# Reshaping a minibinder against an ABM domain-containing protein

The binder covered a stretch of β-strand on its target, a bacterial ABM domain-containing protein, along with neighbouring loops and the end of a helix. This surface offered exposed backbone groups and hydrophobic side chains, bordered by charged residues.

Target sequence: MYGLIGRMIATEGRREELMAILKESAGGRMPGCHIYIVARCKEHPDGIWVTEVWDSPESHKASLELTAVQDAIAQARPLIAGFDNRFETEPVGGIGL

Starting sequence of the 84-residue minibinder: GGGSSALAERNFRSLVDWQRDQLEYLVAEHRKRKGPSPKIDAFAKLLTRMLDRAEAELDETGDLDAAFSIYSKAVEASIAIMNQ

The two are predicted to dock like this:
Amino acid sequence: MYGLIGRMIATEGRREELMAILKESAGGRMPGCHIYIVARCKEHPDGIWVTEVWDSPESHKASLELTAVQDAIAQARPLIAGFDNRFETEPVGGIGL
Amino acid sequence: GGGSSALAERNFRSLVDWQRDQLEYLVAEHRKRKGPSPKIDAFAKLLTRMLDRAEAELDETGDLDAAFSIYSKAVEASIAIMNQ
Repeated sequence: MYGLIGRMIATEGRREELMAILKESAGGRMPGCHIYIVARCKEHPDGIWVTEVWDSPESHKASLELTAVQDAIAQARPLIAGFDNRFETEPVGGIGL
Repeated sequence: GGGSSALAERNFRSLVDWQRDQLEYLVAEHRKRKGPSPKIDAFAKLLTRMLDRAEAELDETGDLDAAFSIYSKAVEASIAIMNQ
């Protein structure tokens, strides 16, 4: 399995709007996705932690071709200041997996 | 690439490139909405130099954590662009 943990930083005052877009895009079927969690960072008012687990790096990359994901990226882009943390992991199991 | 360190460095450089592109995008969107702004243009040049400094830190020292720290400061500074 292929894991991603990243902190997305919203443009000032736009975190809730950005999270709504991310949550809505994750409500659709994403082949090969096991986990997609969007969380408010408690330590940074503009920060969003995104936690993902996929079958493979290829299934994650393939998700970027989905129309719903491309639409979400286009809506989100003006609301994103950047990503200030990104970690790749190899999930080995756990509750919910 | 070689080991996990080489992969982590390649991923960091890709992230910095994405951030350069995102910075240009945010500046262009600000210009569409508010018109030309010498202050935003100068600020964007400063942030671009910070992104370049982050890669130079990695090149000069091999210290990915130090490079990420400089990078993260540039991202933090970018938060306010759309509200200017």

The binder's first helix ran along target Arg77, Pro78, Ile80, Ala81 and Phe83 and reached Glu88. Its third helix lay over target Ile9 and the strand from Gly82 to Asp84, and met the target's loops at Thr11, Glu12 and His44.

All structures and effects on binding described here were computed, not measured at the bench. Each mutant was built on the best design so far, called the template.

## Trp18Asp

The first mutant carried Trp18Asp, and predicted binding was greatly diminished. In the binder's first helix, Trp18 had rested against target Phe83; with aspartate, the binder could not be placed reliably. A short, charged side chain was probably a poor partner for that aromatic ring.

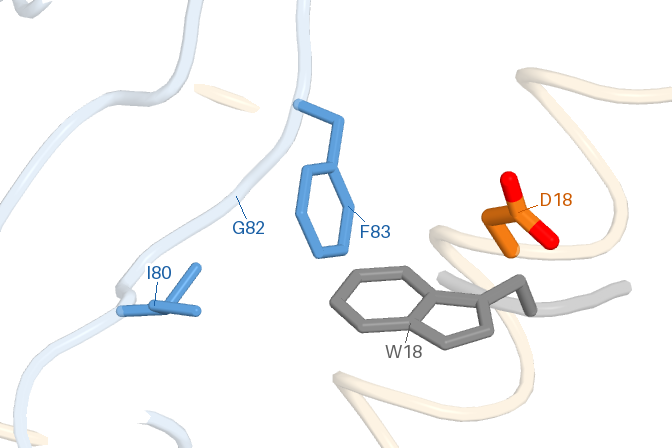
Trp18Asp, with the old side chain in gray, the new one in orange, and target Ile80, Gly82 and Phe83 in blue. Each close-up shows one of several predicted models, with close polar atoms joined by dashes; the text counts only contacts that most of the models share.

## Ile79Ala

Compared with the template, the binder carrying Ile79Ala showed a gain in predicted affinity. This third-helix position gave up its packing against target Ile9 and Glu12 but kept its main-chain hydrogen bond to the Glu12 backbone. Nearby, binder Glu76 traded a hydrogen bond with target His44 for a salt bridge with target Arg7. The smaller residue may have let the helix settle more comfortably against the loop. This mutant became the template.

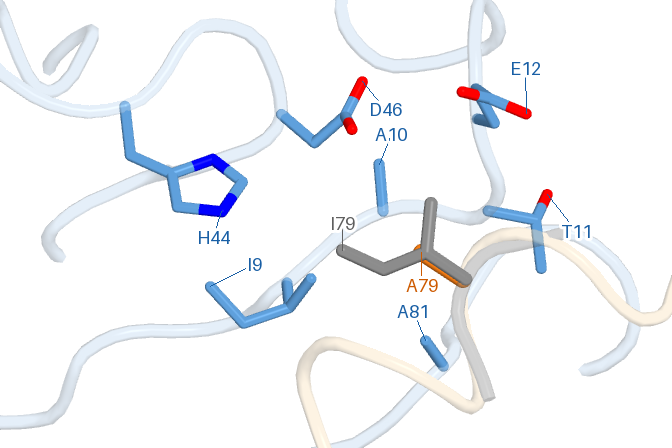
Ile79Ala beside target Ile9, Thr11, Glu12 and His44.

## Leu26Val

Leu26Val was predicted to be highly detrimental to binding. Leu26, in the binder's first helix, had leaned on target Thr11 and Pro78, and the mutant gave no dependable complex. Valine is also hydrophobic, so its shorter reach or its lower preference for helices was the likelier problem.

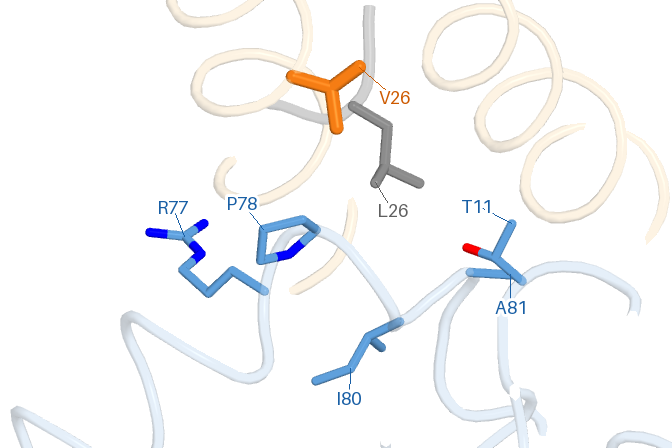
Leu26Val near target Thr11, Arg77 and Pro78.

## Asp21Trp + Gln22Glu + Ala79Glu

Asp21Trp + Gln22Glu + Ala79Glu appeared to impair modelled binding severely, leaving the binder's position uncertain. Binder Asp21 had only grazed target Arg77, but binder Gln22 had hydrogen-bonded to that arginine and to the target backbone at Arg77 and Ile80. Glutamate lacks the amide's donor group, and at position 79 it would also bring negative charge near target Glu12. Any of the three changes could have contributed.

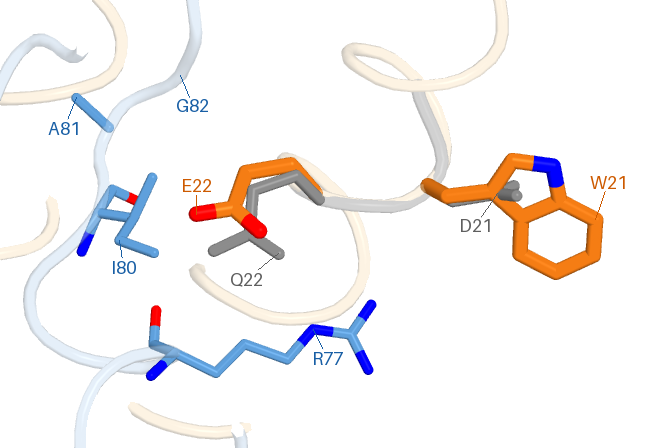
Gln22Glu and Asp21Trp laid onto the template's pose, with target Arg77, Ile80 and Ala81.

## Gln22Asn + Glu76Asp + Ala80Arg

Next came Gln22Asn + Glu76Asp + Ala80Arg, which diminished predicted binding. Binder Asn22 still hydrogen-bonded to target Arg77, but its backbone partners shifted from target Arg77 and Ile80 to Ile80 and Ala81. Binder Asp76 lost the salt bridge to target Arg7 and bonded to His44, while binder position 80 remained at the fringe of target Glu12. Binder Val75 also lost contact with target Phe83, suggesting a poorer fit that could not be traced to one change.

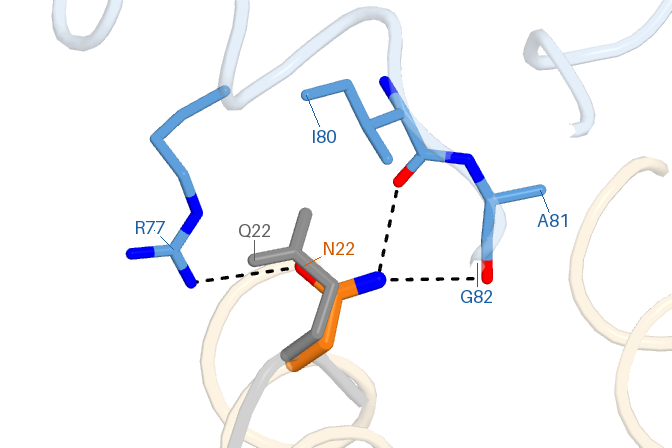
Gln22Asn with target Arg77, Ile80, Ala81 and Gly82.

## Trp18Gln + Tyr71Val

The binder carrying Trp18Gln + Tyr71Val showed essentially no change in predicted affinity, and the template stayed. Binder Gln18 still lay against target Phe83, whereas Val71, in the third helix, lost the tyrosine's hydrogen bond to the Phe83 backbone and its packing against target Phe83 and Asp84. New contacts may have compensated: binder Leu15 met target Phe83 and Asn85, and binder Leu26 met target Ala81.

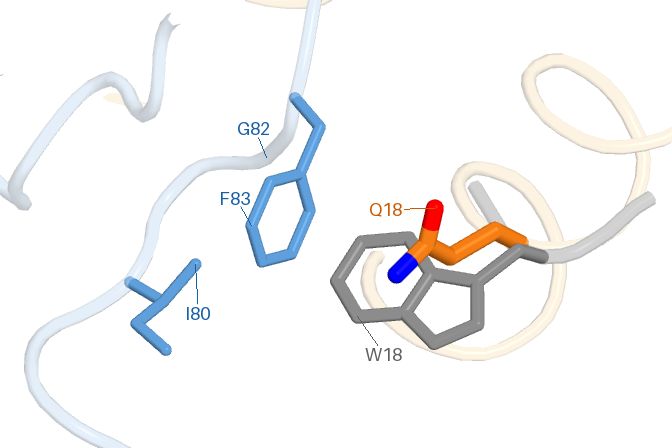
Trp18Gln beside target Ile80, Gly82 and Phe83.

## Gln22Glu + Ala79Gln

Gln22Glu + Ala79Gln was computed to be strongly detrimental to binding, and no reliable arrangement emerged. Glutamate could have disrupted the hydrogen bonds from binder position 22 to target Arg77 and Ile80, while glutamine could have crowded the spot where binder Ala79 met the backbone of target Glu12. The two effects could not be separated.

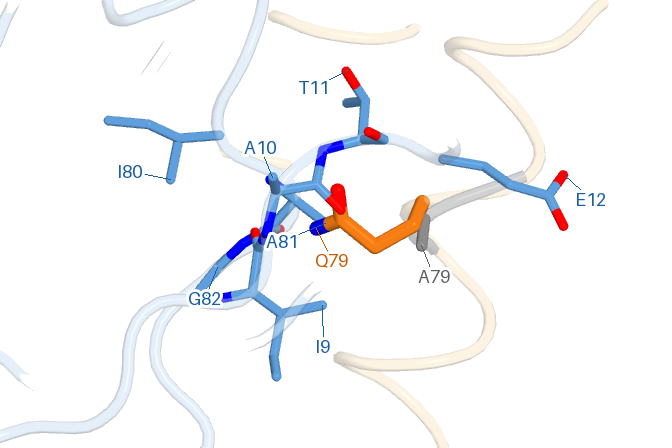
Ala79Gln laid onto the template's pose, among target Ile9, Thr11, Glu12 and Ala81.

## Trp18Gly + Leu26Asn

Trp18Gly + Leu26Asn appeared to impair predicted binding greatly, with no well-defined docking. Glycine removed the side chain that had covered target Phe83, and asparagine put a polar group where leucine had met target Thr11 and Pro78. Both residues are also poor helix formers, so the binder's first helix may itself have suffered.

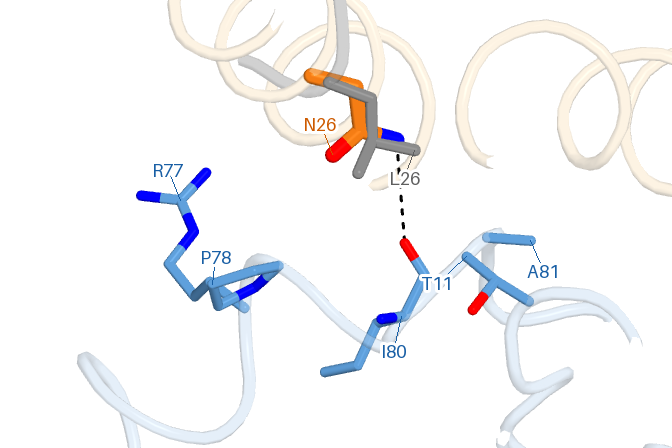
Leu26Asn near target Thr11, Pro78 and Ala81.

## Asp21Lys + Ala79Gln

With Asp21Lys + Ala79Gln, expected binding was sharply diminished and the complex became uncertain. Lysine would place a positive charge near target Arg77, which the aspartate had brushed. Glutamine again added bulk beside the target's Glu12 loop; its presence in another large loss made it a suspect, though it was not tested alone.

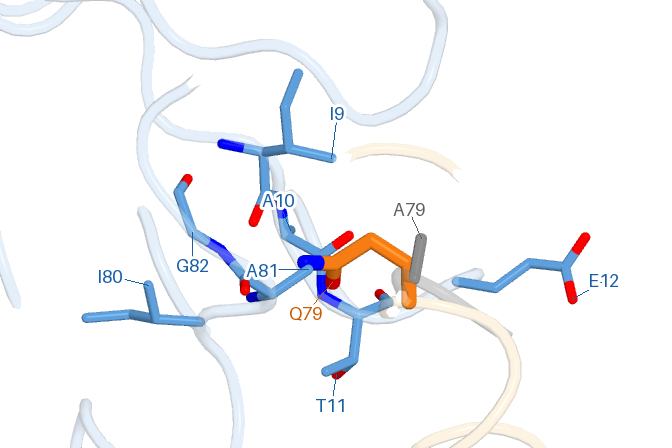
Ala79Gln superimposed on the template's pose, with target Ile9, Ala10, Thr11 and Glu12.

## Phe43Tyr

Relative to the template, the Phe43Tyr mutant showed no real change in computed affinity. Neither ring made lasting contact with the target from this position in the binder's second helix, so the added hydroxyl presumably had nothing to offer the interface. The change was not kept.

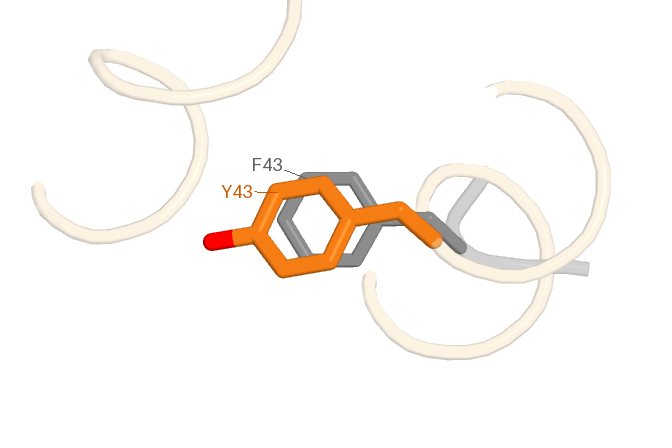
Phe43Tyr, with no target residue close enough to be drawn.

## Gln19His

Gln19His was predicted to be detrimental to binding. From the binder's first helix, both glutamine and histidine hydrogen-bonded to the backbone of target Ala81, so the contacts did not explain the loss. The rigid ring may have made that bond with poorer geometry than the flexible amide.

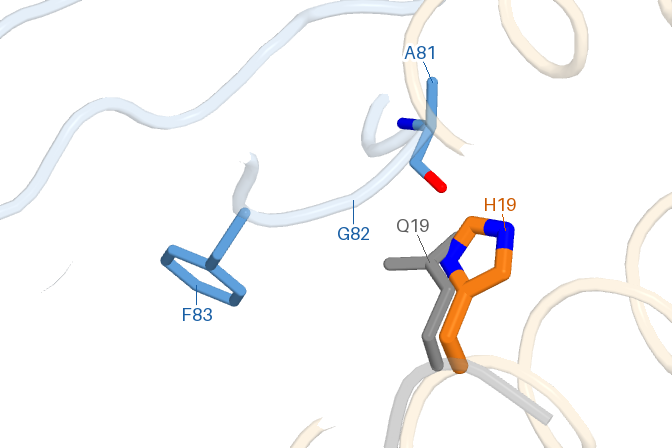
Gln19His beside target Ala81, Gly82 and Phe83.

## Gln19Leu + Ser72Val

Gln19Leu + Ser72Val appeared to weaken modelled binding drastically, and the binder found no convincing placement. A leucine side chain cannot make the glutamine's hydrogen bond to the backbone of target Ala81. Ser72, in the binder's third helix, had only skimmed target Asp84, which made position 19 the likelier cause without clearing the valine.

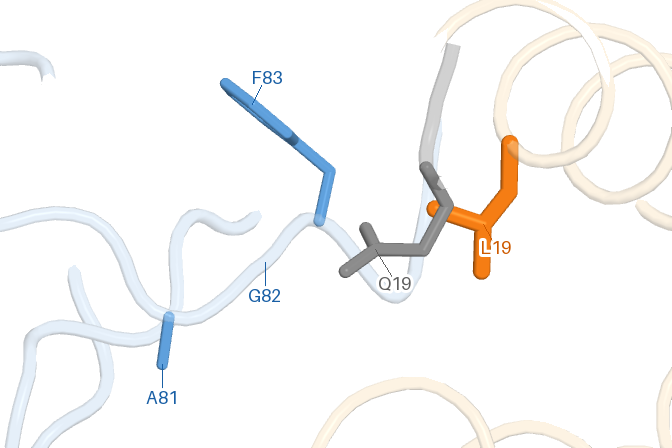
Gln19Leu with target Ala81, Gly82 and Phe83.

## Glu76Asp

Glu76Asp was then examined alone, and predicted binding was essentially unaffected. The shorter acid exchanged the salt bridge to target Arg7 and packing against His44 for a hydrogen bond to His44, while staying near the like charge of target Asp84. The salt bridge thus seemed dispensable, and the earlier loss with this change more probably involved Gln22Asn or Ala80Arg. The template kept glutamate.

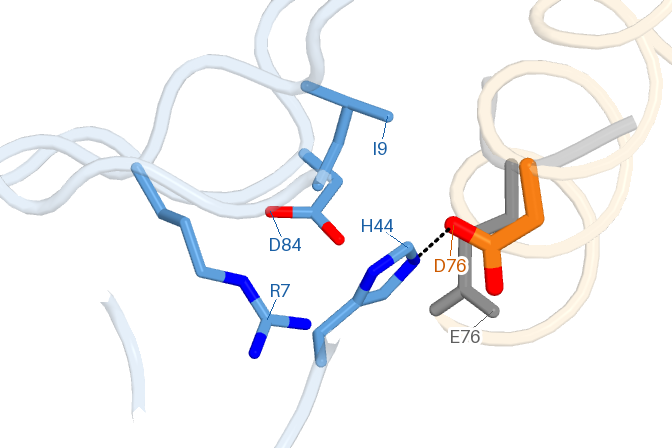
Glu76Asp among target Arg7, Ile9, His44 and Asp84.

## Gln19Val

The binder carrying Gln19Val showed a large loss of predicted affinity and could not be docked with any certainty. Valine has no polar group to offer the backbone of target Ala81. Histidine had kept that hydrogen bond and cost less, which suggested that the bond mattered, although valine's branched shape may have added to the damage.

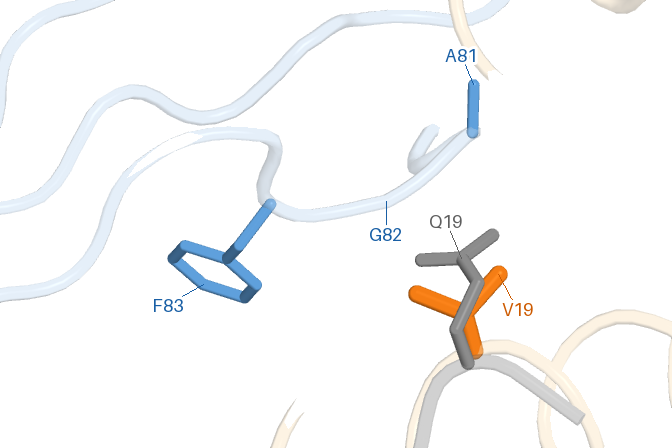
Gln19Val laid onto the template's pose, beside target Ala81, Gly82 and Phe83.

## Tyr71Lys + Glu76Thr

Tyr71Lys + Glu76Thr was predicted to be beneficial for binding. Binder Lys71 gave up the tyrosine's packing but hydrogen-bonded to the backbone of target Asp84 as well as Phe83, a role that suits a flexible amine. Binder Thr76 lost the salt bridge to target Arg7 and hardly reached His44, but no longer set an acid beside target Asp84.

Elsewhere, binder Asn11 gained a hydrogen bond to the backbone of target Arg86, and binder Trp18 met target Ile80. Better backbone bonding, less repulsion or both could account for the gain. This mutant became the template.

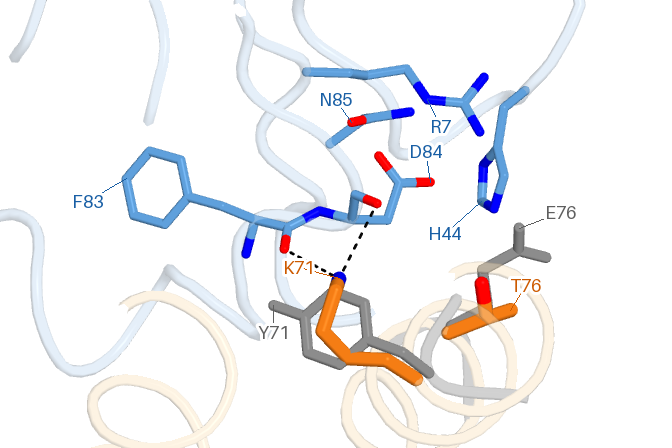
Tyr71Lys and Glu76Thr with target Arg7, His44, Phe83, Asp84 and Asn85.

## Asn11Met

Asn11Met appeared to impair computed binding severely. Near the start of the binder's first helix, methionine lay against target Arg86 and Glu88 but lost the asparagine's hydrogen bond to the Arg86 backbone. Nonpolar contact seemed a poor substitute on this charged stretch of strand, even though binder Asp21 gained a salt bridge to target Arg77.

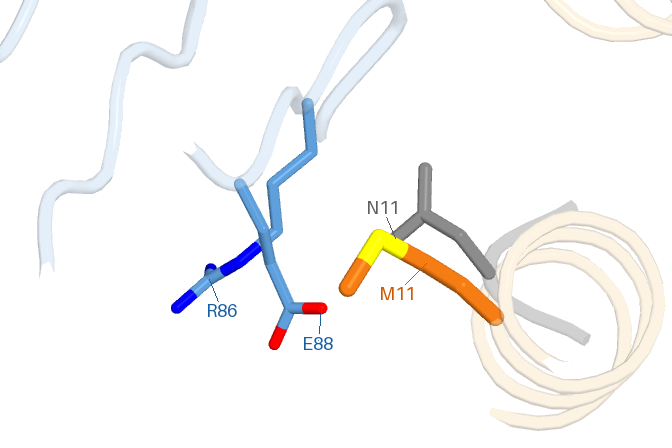
Asn11Met beside target Arg86 and Glu88.

## Lys71Tyr + Ala79Ile

Lys71Tyr + Ala79Ile restored two starting residues, and predicted binding was greatly diminished. Binder Tyr71 rested on target Phe83 and bonded to its backbone, but no longer to that of Asp84. Binder Ile79 pressed against target Ile9 and Ala81 and lost the main-chain bond to Glu12, while binder Asn11 shifted from the target's Arg86 backbone to Glu88. Added packing apparently did not repay the lost backbone bonds, though neither change could be singled out.

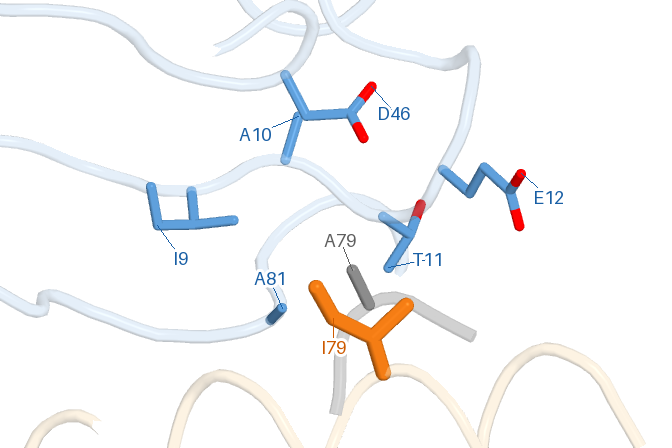
Ala79Ile among target Ile9, Thr11, Glu12 and Ala81.

## Ser14Glu + Gln22His + His30Arg

Against the template, the binder carrying Ser14Glu + Gln22His + His30Arg showed a gain in predicted affinity. All three lay in the first helix. Binder Glu14 formed a salt bridge with target Arg86, which serine had scarcely reached. Binder His22 kept the hydrogen bond to the backbone of target Ile80 and lay against Arg77 instead of bonding to it, while position 30 made no stable target contact before or after.

Binder Asn11 and Ser78 also gained packing against target Arg86 and Ala81, respectively, and binder Trp18 lost its contact with target Ile80. The salt bridge was a plausible source of the gain, but no mutant isolated it. All three changes were kept.

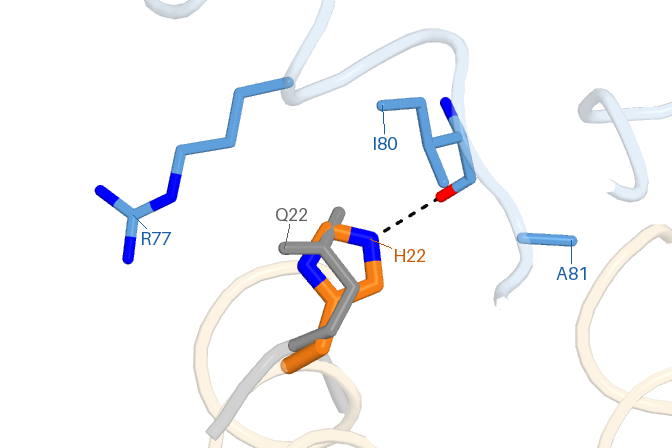
Gln22His with target Arg77, Ile80 and Ala81.

## Ser14Glu + Gln22His + His30Arg + Tyr71Lys + Glu76Thr + Ile79Ala

These accumulated changes made up the best design of the run. Its predicted binding was far better than that of the starting design, and its interface was modelled with confidence.

Final sequence: GGGSSALAERNFRELVDWQRDHLEYLVAERRKRKGPSPKIDAFAKLLTRMLDRAEAELDETGDLDAAFSIKSKAVTASAAIMNQ

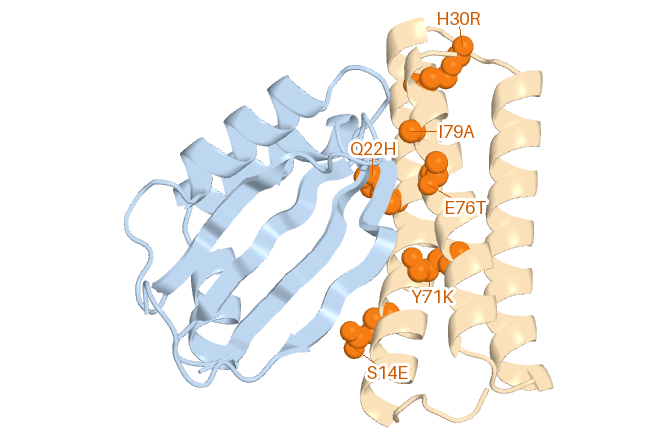
The whole final complex, with the target in pale blue, the binder in pale orange and side chains that differ from the start as orange spheres.

## What this target wants from a binder

Above all, the predictions favored hydrogen bonds to the target's exposed backbone. Binder Asn11 reached the main chain of target Arg86, Gln19 that of Ala81, His22 that of Ile80, and Lys71 that of Phe83 and Asp84, while binder Ala79 and Asn83 held the backbone of target Glu12. Amides were preferred at binder positions 11 and 19, and a small residue at 79. The favored combinations also had a hydrogen-bond donor at 22, lysine at 71, a neutral residue at 76 and an acid at 14 facing target Arg86.

Packing surrounded these bonds, with binder Trp18 and Val75 against target Gly82 and Phe83, binder Tyr25 against target Arg77 and Pro78, and binder Met82 against target Thr11. Of these binder positions only 18 was varied, and it seemed to need an uncharged side chain long enough to reach target Phe83. Leucine was preferred at binder position 26, although it was not among the final design's steady contacts.

The predictions argued against hydrophobic replacements at binder positions 11 and 19, aspartate at 18, shorter side chains at 26 and bulk at 79. Glycine at 18, glutamate at 22 and lysine or tryptophan at 21 also looked best avoided, though each was seen only alongside other changes.